User: The target is the bacillithiol system redox-active protein YtxJ, from Bacillales: MSELKQITSESEWKSLLEDSNEKPVFLFKHSTTCNVSADAYKEYQEFETDLDKYFLTVSESRPVSNQVAEDLATKHESPQIFLLIDGKAVWNTSHWNITEKNMKEALTEHIK

The starting nanobody is: EVQLVESGGGLVQAGGSLRLSCVASGIIVSEDLMAWYRQPPGNERDWVATILGDRTDYADSVKGRFTVSRDNAKNTLYLQMNSLEPEDTATYYCWDIDEDIWGQGTLVTVSS

Folding the sequences together gives this model.
């Protein structure tokens, strides 16, 4: 339903954080040549939600990826997904744990 | 300062076996999402196998013939290749997906 929106710059990342003050958002770190990331990305594409779904490609937007890890105080992993609320990562997971089930559970636990 | 060094490639007859090694420095192999890829002559890199912790995943073309493993004491990733076919001829690379660091590659040639 909602389409994925790519960010490529630090200014877009800052805007995304500000937007998370109005409504929760997802951010996905994608490694385009990685099989695990490809499977996770497919899960993310197919996941239906009213929330905005963002992504960045790590190799093409490494400064942004580094800034995300610093701003959220969360170790960089790839693939990695965050649920952002009020400028904070209230939930994140990575690798094979990025599934529709786990994204749904994150919404249930953190969105009322 | 992160380095991955592959070794163990060479010439082998069809039906033979080889074990490739990827020695890592600057990372802890057991903590990162690691993969083997291969690049056949004149072609793009193809995924071979992925490992994190105790979980492994393999491309269909190598299932049952190749096994990825690691030795944590040596910080080394392995690829055991059995029942080799001429189509397995390629330069084999290890990849730390989280750090986005590739090794230099090791050439495997399978003669018919």
């Amino acid at each position: 339903m909602s389409e994925l929106k790519q960010i490529t710059s630090e200014s877009e990342w800052k805007s995304l954080l500000e937007d998370s003050n109005e409504k929760p958002v997802f951010l996905f770190k994608h490694s385009t040549t990685c099989n695990v990331s490809a499977d996770a990305y497919k899960e993310y594409q197919e996941f239906e939600t009213d929330l905005d779904k963002y992504f960045l490609t790590v190799s093409e937007s490494r400064p942004v990826s580094n800034q995300v890890a610093e701003d959220l105080a969360t170790k960089h992993e790839s693939p990695q997904i965050f649920l952002l609320i009020d400028g904070k990562a209230v939930w994140n997971t990575s690798h094979w744990n990025i599934t529709e089930k786990n994204m749904k559970e994150a919404l249930t636990e953190h969105i009322k | 300062e992160v380095q991955l060094v592959e070794s163990g490639g060479g010439l082998v007859q069809a039906g033979g076996s080889l074990r490739l090694s990827c020695v890592a420095s600057g990372i802890i192999v057991s903590e990162d999402l690691m993969a083997w890829y291969r690049q056949p002559p004149g072609n793009e890199r193809d995924w071979v196998a992925t490992i994190l912790g105790d979980r492994t995943d393999y491309a269909d073309s190598v299932k049952g013939r190749f096994t990825v493993s690691r030795d944590n004491a040596k910080n080394t990733l392995y690829l055991q290749m059995n029942s080799l076919e001429p189509e397995d001829t390629a330069t084999y690379y290890c990849w730390d997906i989280d750090e986005d660091i590739w090794g230099q590659g090791t050439l495997v040639t399978v003669s018919s």

Where do they meet?

Expert: Mainly along target residues 30–36, 57–62, 76–79 and 95–96, with each chain numbered sequentially rather than by an antibody scheme. All structures and binding changes here are computed, not measured.

User: Nanobody Glu99, in CDR3, has no steady target contact. Is glutamine in its place an upgrade?

Expert: No, it's predicted to be a sideways move. Glutamine finds no lasting partner either, so the starting nanobody remains the working design.

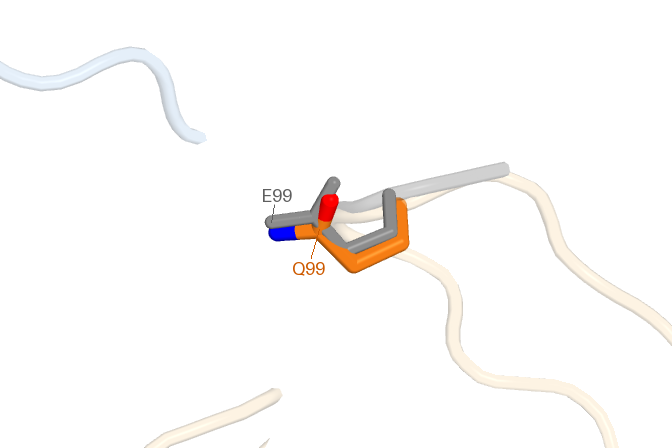
Glutamine in place of Glu99, with old side chain gray, new orange, and no target residue (otherwise blue) near enough to draw. These views use one predicted model apiece and draw its polar contacts as dashes; a bond that most other predictions lack is treated as absent in the text.

User: Asp57 in CDR2 sits near the target's like-charged Asp39, and Asp100 in CDR3 forms a salt bridge with target Arg62. What happens with glutamine in place of Asp57 and asparagine in place of Asp100?

Expert: Predicted binding gets weaker, and the mutant can't be placed reliably. Losing the salt bridge may outweigh any relief from repulsion.

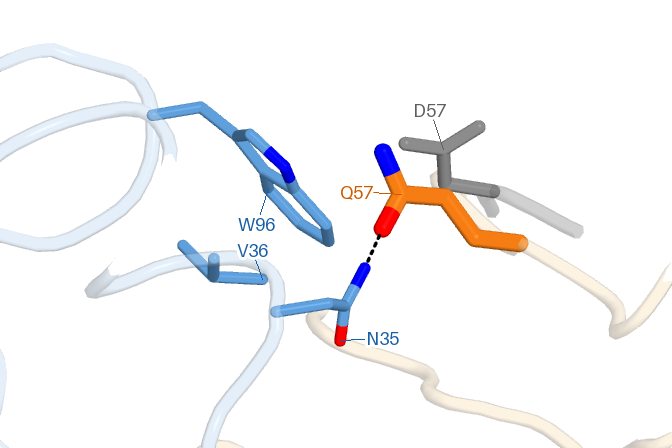
Glutamine in place of Asp57, with target Asn35, Val36 and Trp96.

User: Arg55 in CDR2 rests against target Trp96. Does aspartate in its place leave binding intact?

Expert: No, it impairs predicted binding. No trustworthy arrangement emerges, but short, negative aspartate is probably a poor substitute for arginine beside an aromatic ring.

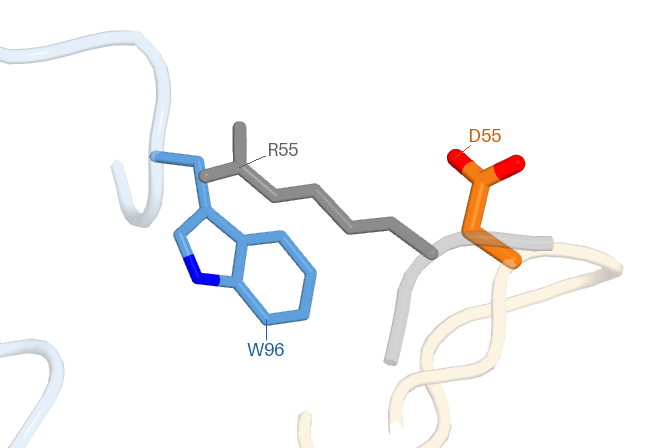
Aspartate in place of Arg55, with target Trp96.

User: Ile97 in CDR3 touches target Cys34. Would serine in its place bind better or worse?

Expert: Better, by prediction. Serine hydrogen-bonds to the backbone of target Ser78, suggesting that a small polar group suits this spot. Nanobody Trp102 also reaches target Thr33, though Leu33 and Thr50 each lose some packing. Ser97 joins the working design.

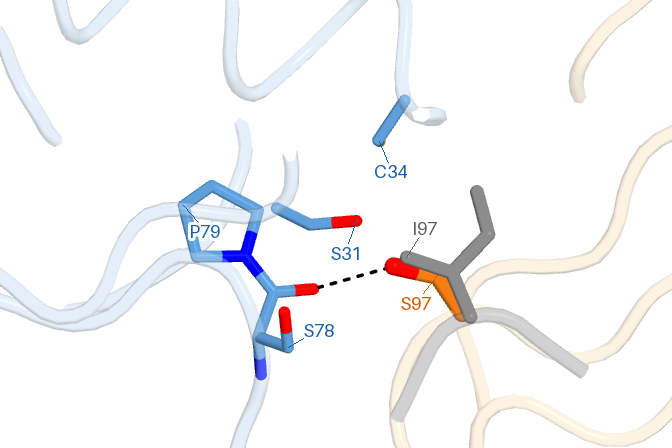
Serine in place of Ile97, with target Ser31, Cys34, Ser78 and Pro79.

User: In CDR2, Thr50 hydrogen-bonds to target Asn35, and both it and Arg55 touch target Trp96. Tell me if tyrosine in place of Thr50 with tryptophan in place of Arg55 compromises binding.

Expert: Yes, predicted binding is severely compromised. The mutant's placement is uncertain; two large rings may crowd this patch.

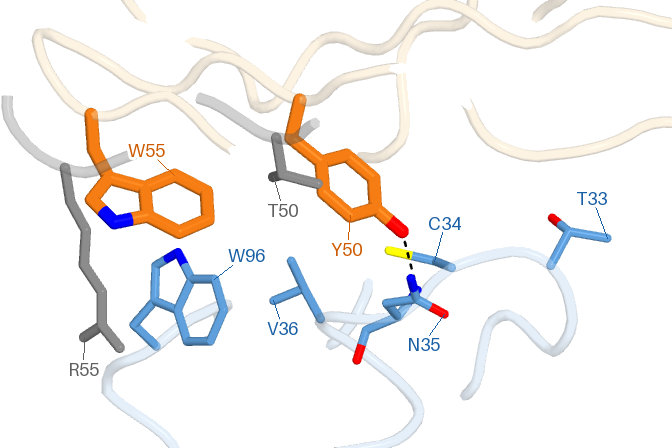
Tyrosine in place of Thr50 and tryptophan in place of Arg55, with target Asn35, Val36 and Trp96.

User: Ile51 in CDR2 makes no lasting target contact. Rate leucine in its place: helps, hurts, or neutral?

Expert: It's predicted to hurt. Leucine makes none either, while nanobody Leu33 gains target Cys34 and nanobody Trp102 loses target Thr33. These contacts don't clearly explain the drop.

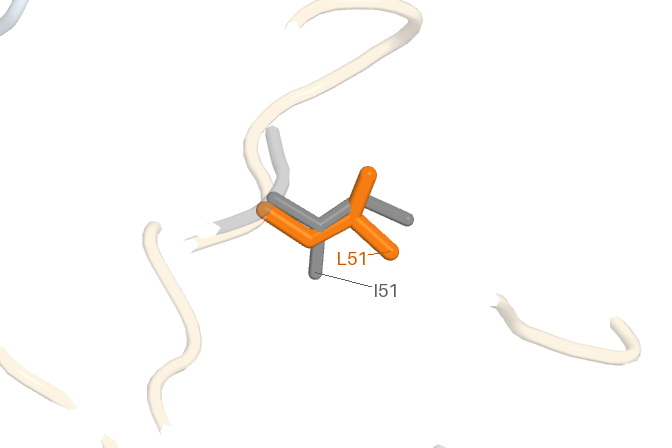
Leucine in place of Ile51, with no target residue near enough to draw.

User: Leu33 in CDR1 touches target Val36 and His95, and Ser97 bonds to target Ser78. Is tryptophan in place of Leu33 with threonine in place of Ser97 an upgrade?

Expert: No, it's a large predicted downgrade, without a dependable model of the complex. Both mutations add bulk where space may be tight.

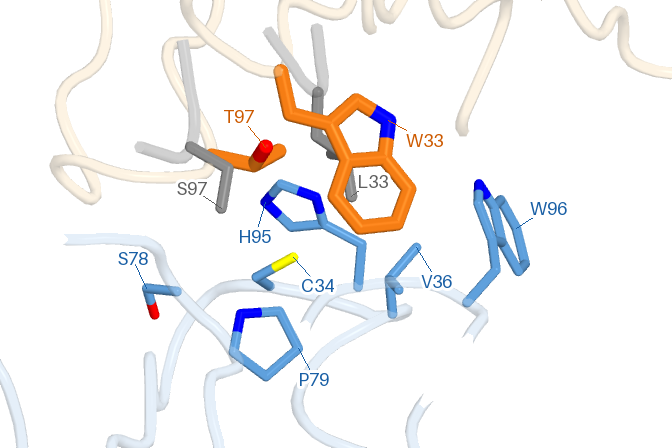
Tryptophan in place of Leu33 and threonine in place of Ser97, with target Cys34, Val36, Ser78 and His95.

User: Thr50 bonds to target Asn35, while Asp98 in CDR3 touches target Glu77 and hydrogen-bonds to target His76, Ser78 and His95. What happens with isoleucine in place of Thr50 and tyrosine in place of Asp98?

Expert: Predicted binding gets much weaker, and the new contacts are unresolved. Isoleucine lacks threonine's hydroxyl, which may matter, but this mutant can't separate the two mutations.

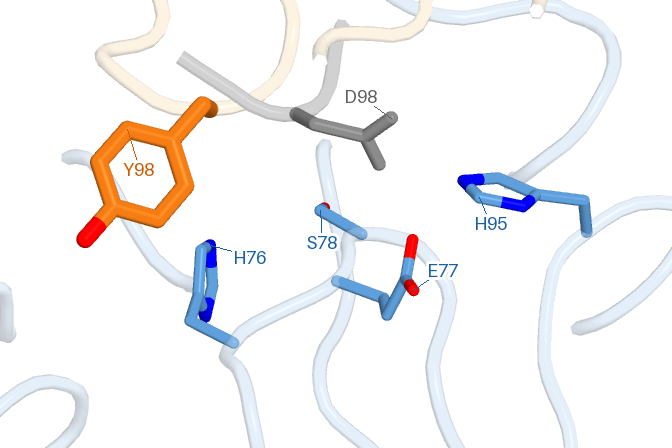
Tyrosine in place of Asp98, with target His76, Glu77, Ser78 and His95.

User: Trp95 in CDR3 lies against target Thr33 and Cys34, and Asp98 has those same bonds. Does alanine in place of Trp95 with tyrosine in place of Asp98 leave binding intact?

Expert: Yes, and predicted binding improves greatly. Ala95 still touches target Thr33. Tyr98 keeps the bonds to target His76 and His95 and lies against target Glu77, Ser78 and His95.

Elsewhere, nanobody Asp57 gains a hydrogen bond to target Trp96, and framework Tyr37 switches its bond from target Thr33 to Asn35. Nanobody Asp100 loses its salt bridge and now hydrogen-bonds to target Thr32, Thr33 and Ser59. Removing the bulky tryptophan may let CDR3 settle differently, but the credit belongs to the pair. Both enter the working design.

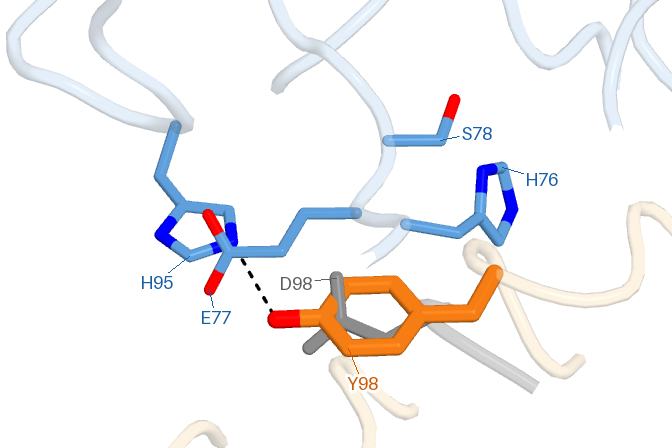
Tyrosine in place of Asp98, with target His76, Glu77, Ser78 and His95.

User: Beside Asp100 and its hydrogen bonds, Ile101 only grazes target Thr33 and Arg62. Would asparagine in place of each bind better or worse?

Expert: Far worse, by prediction. Asn100 bonds only to target Ser31, Asn101 just brushes target Thr33, and nanobody Asp57 and Tyr98 lose their bonds to target Trp96 and His95, respectively. A neutral amide probably can't replace a carboxylate among so many hydrogen-bond donors, though position 101 may contribute.

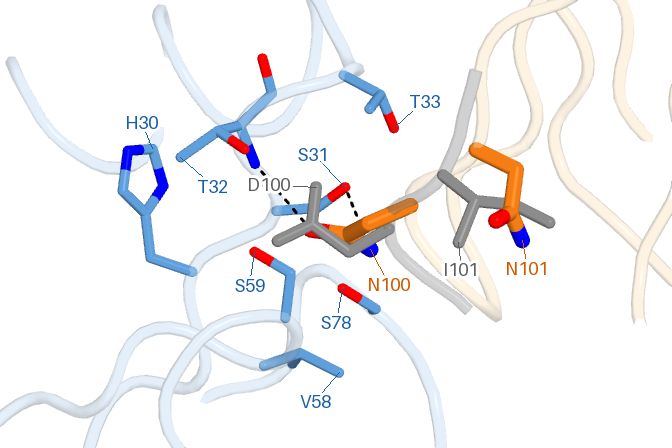
Asparagine in place of both Asp100 and Ile101, with target Ser31, Thr32, Thr33 and Ser59.

User: Thr50 still bonds to target Asn35. Tell me if glycine in its place compromises binding.

Expert: Yes, the predicted loss is large. The complex can't be modelled with confidence, but glycine removes the hydroxyl that probably holds target Asn35.

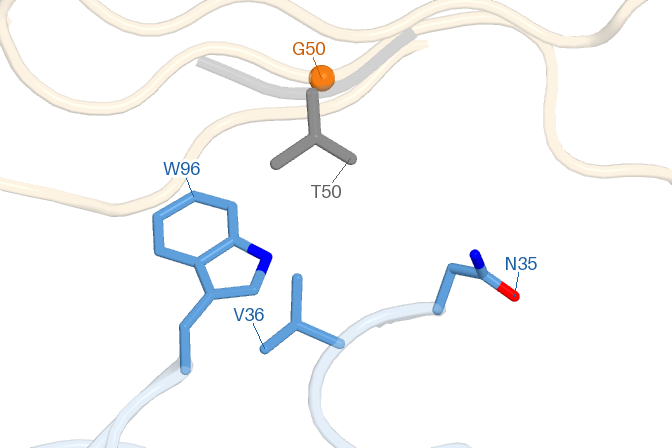
Glycine in place of Thr50, with target Asn35, Val36 and Trp96.

User: Asp100 also nestles against target Ser31 and Val58. Rate glycine in its place, with no other mutation.

Expert: It's predicted to hurt badly. Glycine hardly reaches the target, the position's hydrogen bonds vanish, and nanobody Tyr98 loses part of its grip. Aspartate appears to anchor the loop.

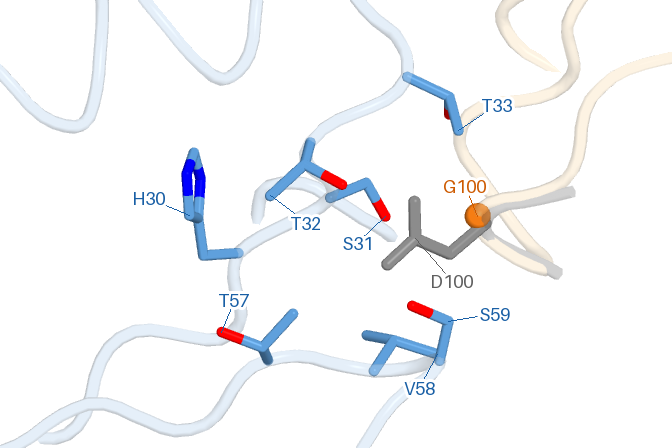
Glycine in place of Asp100, with target Ser31, Thr32, Thr33, Val58 and Ser59.

User: Tyr98 lies against target Glu77, Ser78 and His95. Is glutamine in its place an upgrade?

Expert: No, it's a predicted downgrade. Glutamine hydrogen-bonds to target His76, Glu77 and His95 but loses the packing against target Ser78 and His95. The ring's broad surface seems to supply something polar bonds don't.

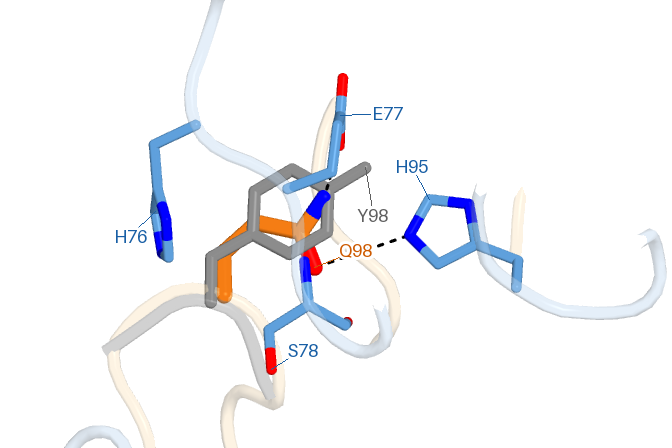
Glutamine in place of Tyr98, with target His76, Glu77, Ser78 and His95.

User: Leu52 in CDR2 sits against target His95 and Trp96. What happens with histidine in its place?

Expert: Predicted binding gets much weaker. Histidine touches the same residues, so contacts alone don't explain it; its polarity or flat shape may fit less well.

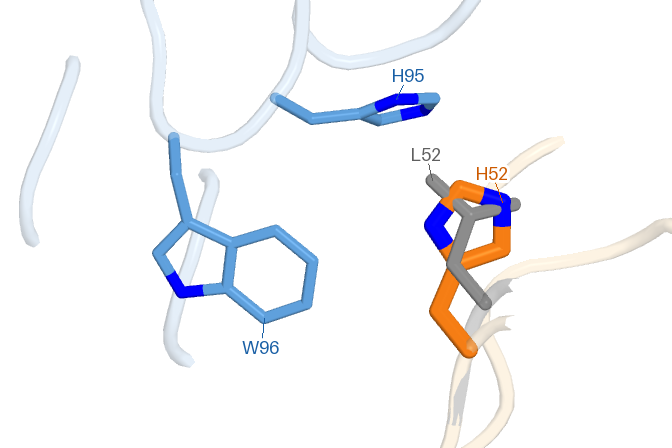
Histidine in place of Leu52, with target His95 and Trp96.

User: Arg55 touches target Trp96, and Asp100 bonds to target Thr32, Thr33 and Ser59. Does tyrosine in place of Arg55 with glutamine in place of Asp100 leave binding intact?

Expert: No, it greatly impairs predicted binding and leaves the geometry uncertain. Longer, neutral glutamine plausibly disrupts those bonds, although the tyrosine could share the blame.

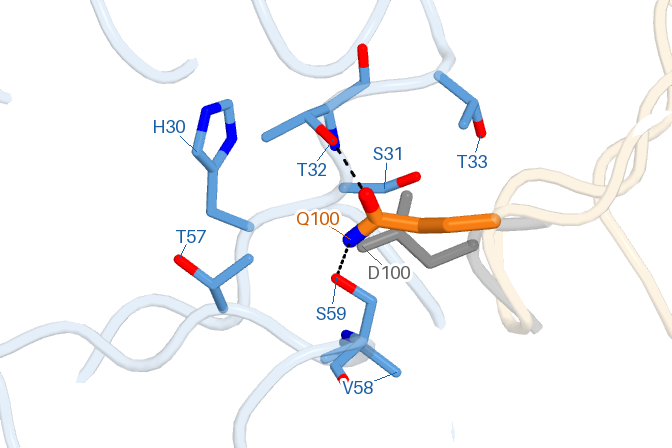
Glutamine in place of Asp100, with target Ser31, Thr32, Thr33 and Ser59.

User: Leu52 touches target His95 and Trp96, and Asp57 bonds to that tryptophan. Would methionine in place of Leu52 with glycine in place of Asp57 bind better or worse?

Expert: It's expected to bind far worse. Methionine keeps leucine's partners, but Gly57 loses contact, and nanobody Tyr98 gives up some packing and its bond to target His95. Either mutation could be responsible.

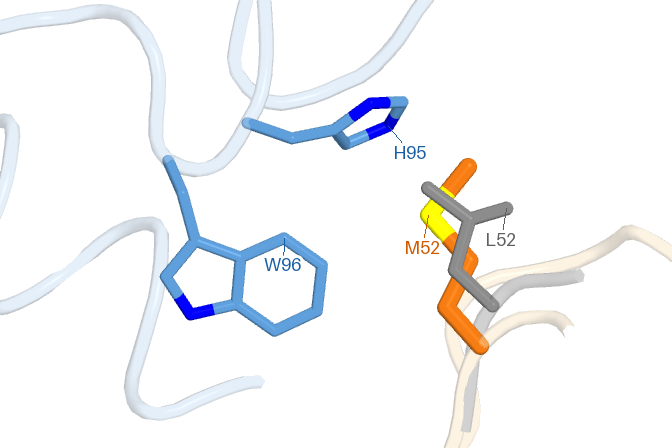
Methionine in place of Leu52, with target His95 and Trp96.

User: Which design comes out best?

Expert: The working design with Ala95, Ser97 and Tyr98: EVQLVESGGGLVQAGGSLRLSCVASGIIVSEDLMAWYRQPPGNERDWVATILGDRTDYADSVKGRFTVSRDNAKNTLYLQMNSLEPEDTATYYCADSYEDIWGQGTLVTVSS

It is predicted to bind far better than the start, with moderate confidence in the interface. Its Glu99, initially without a partner, forms a salt bridge with target Arg62.

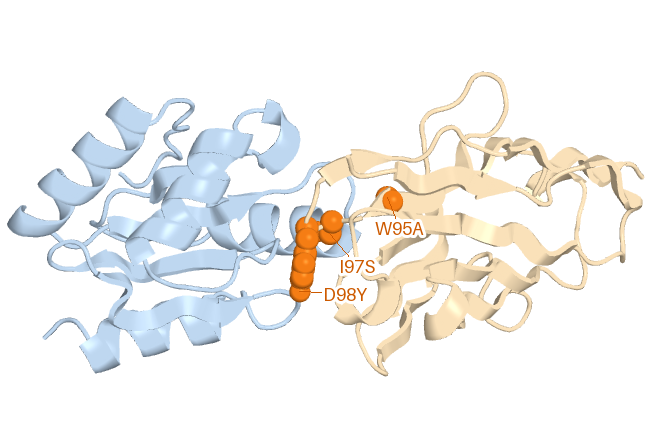
The final complex, target pale blue and nanobody pale orange, with side chains that differ from the start as orange spheres.

User: What does this target want from a binder?

Expert: In CDR3, the predictions favor small residues at 95 and 97 together with an aromatic one at 98: alanine against target Thr33, serine bonding to target Ser78, and tyrosine against target Glu77 and His95. They also favor Asp100, a short carboxylate among the target's hydroxyl and backbone groups.

In CDR2, they favor Thr50's hydroxyl for target Asn35, which framework Tyr37 and Trp47 also hold. Around target Trp96, they favor keeping the nanobody's aliphatic Leu52, long Arg55 and hydrogen-bonding Asp57.

They argue against glycine at 50 or 100, leucine at 51, histidine at 52 and aspartate at 55. Amides at 100 and extra bulk at 33, 50 or 55 also look unfavorable, though that evidence comes only from paired mutations.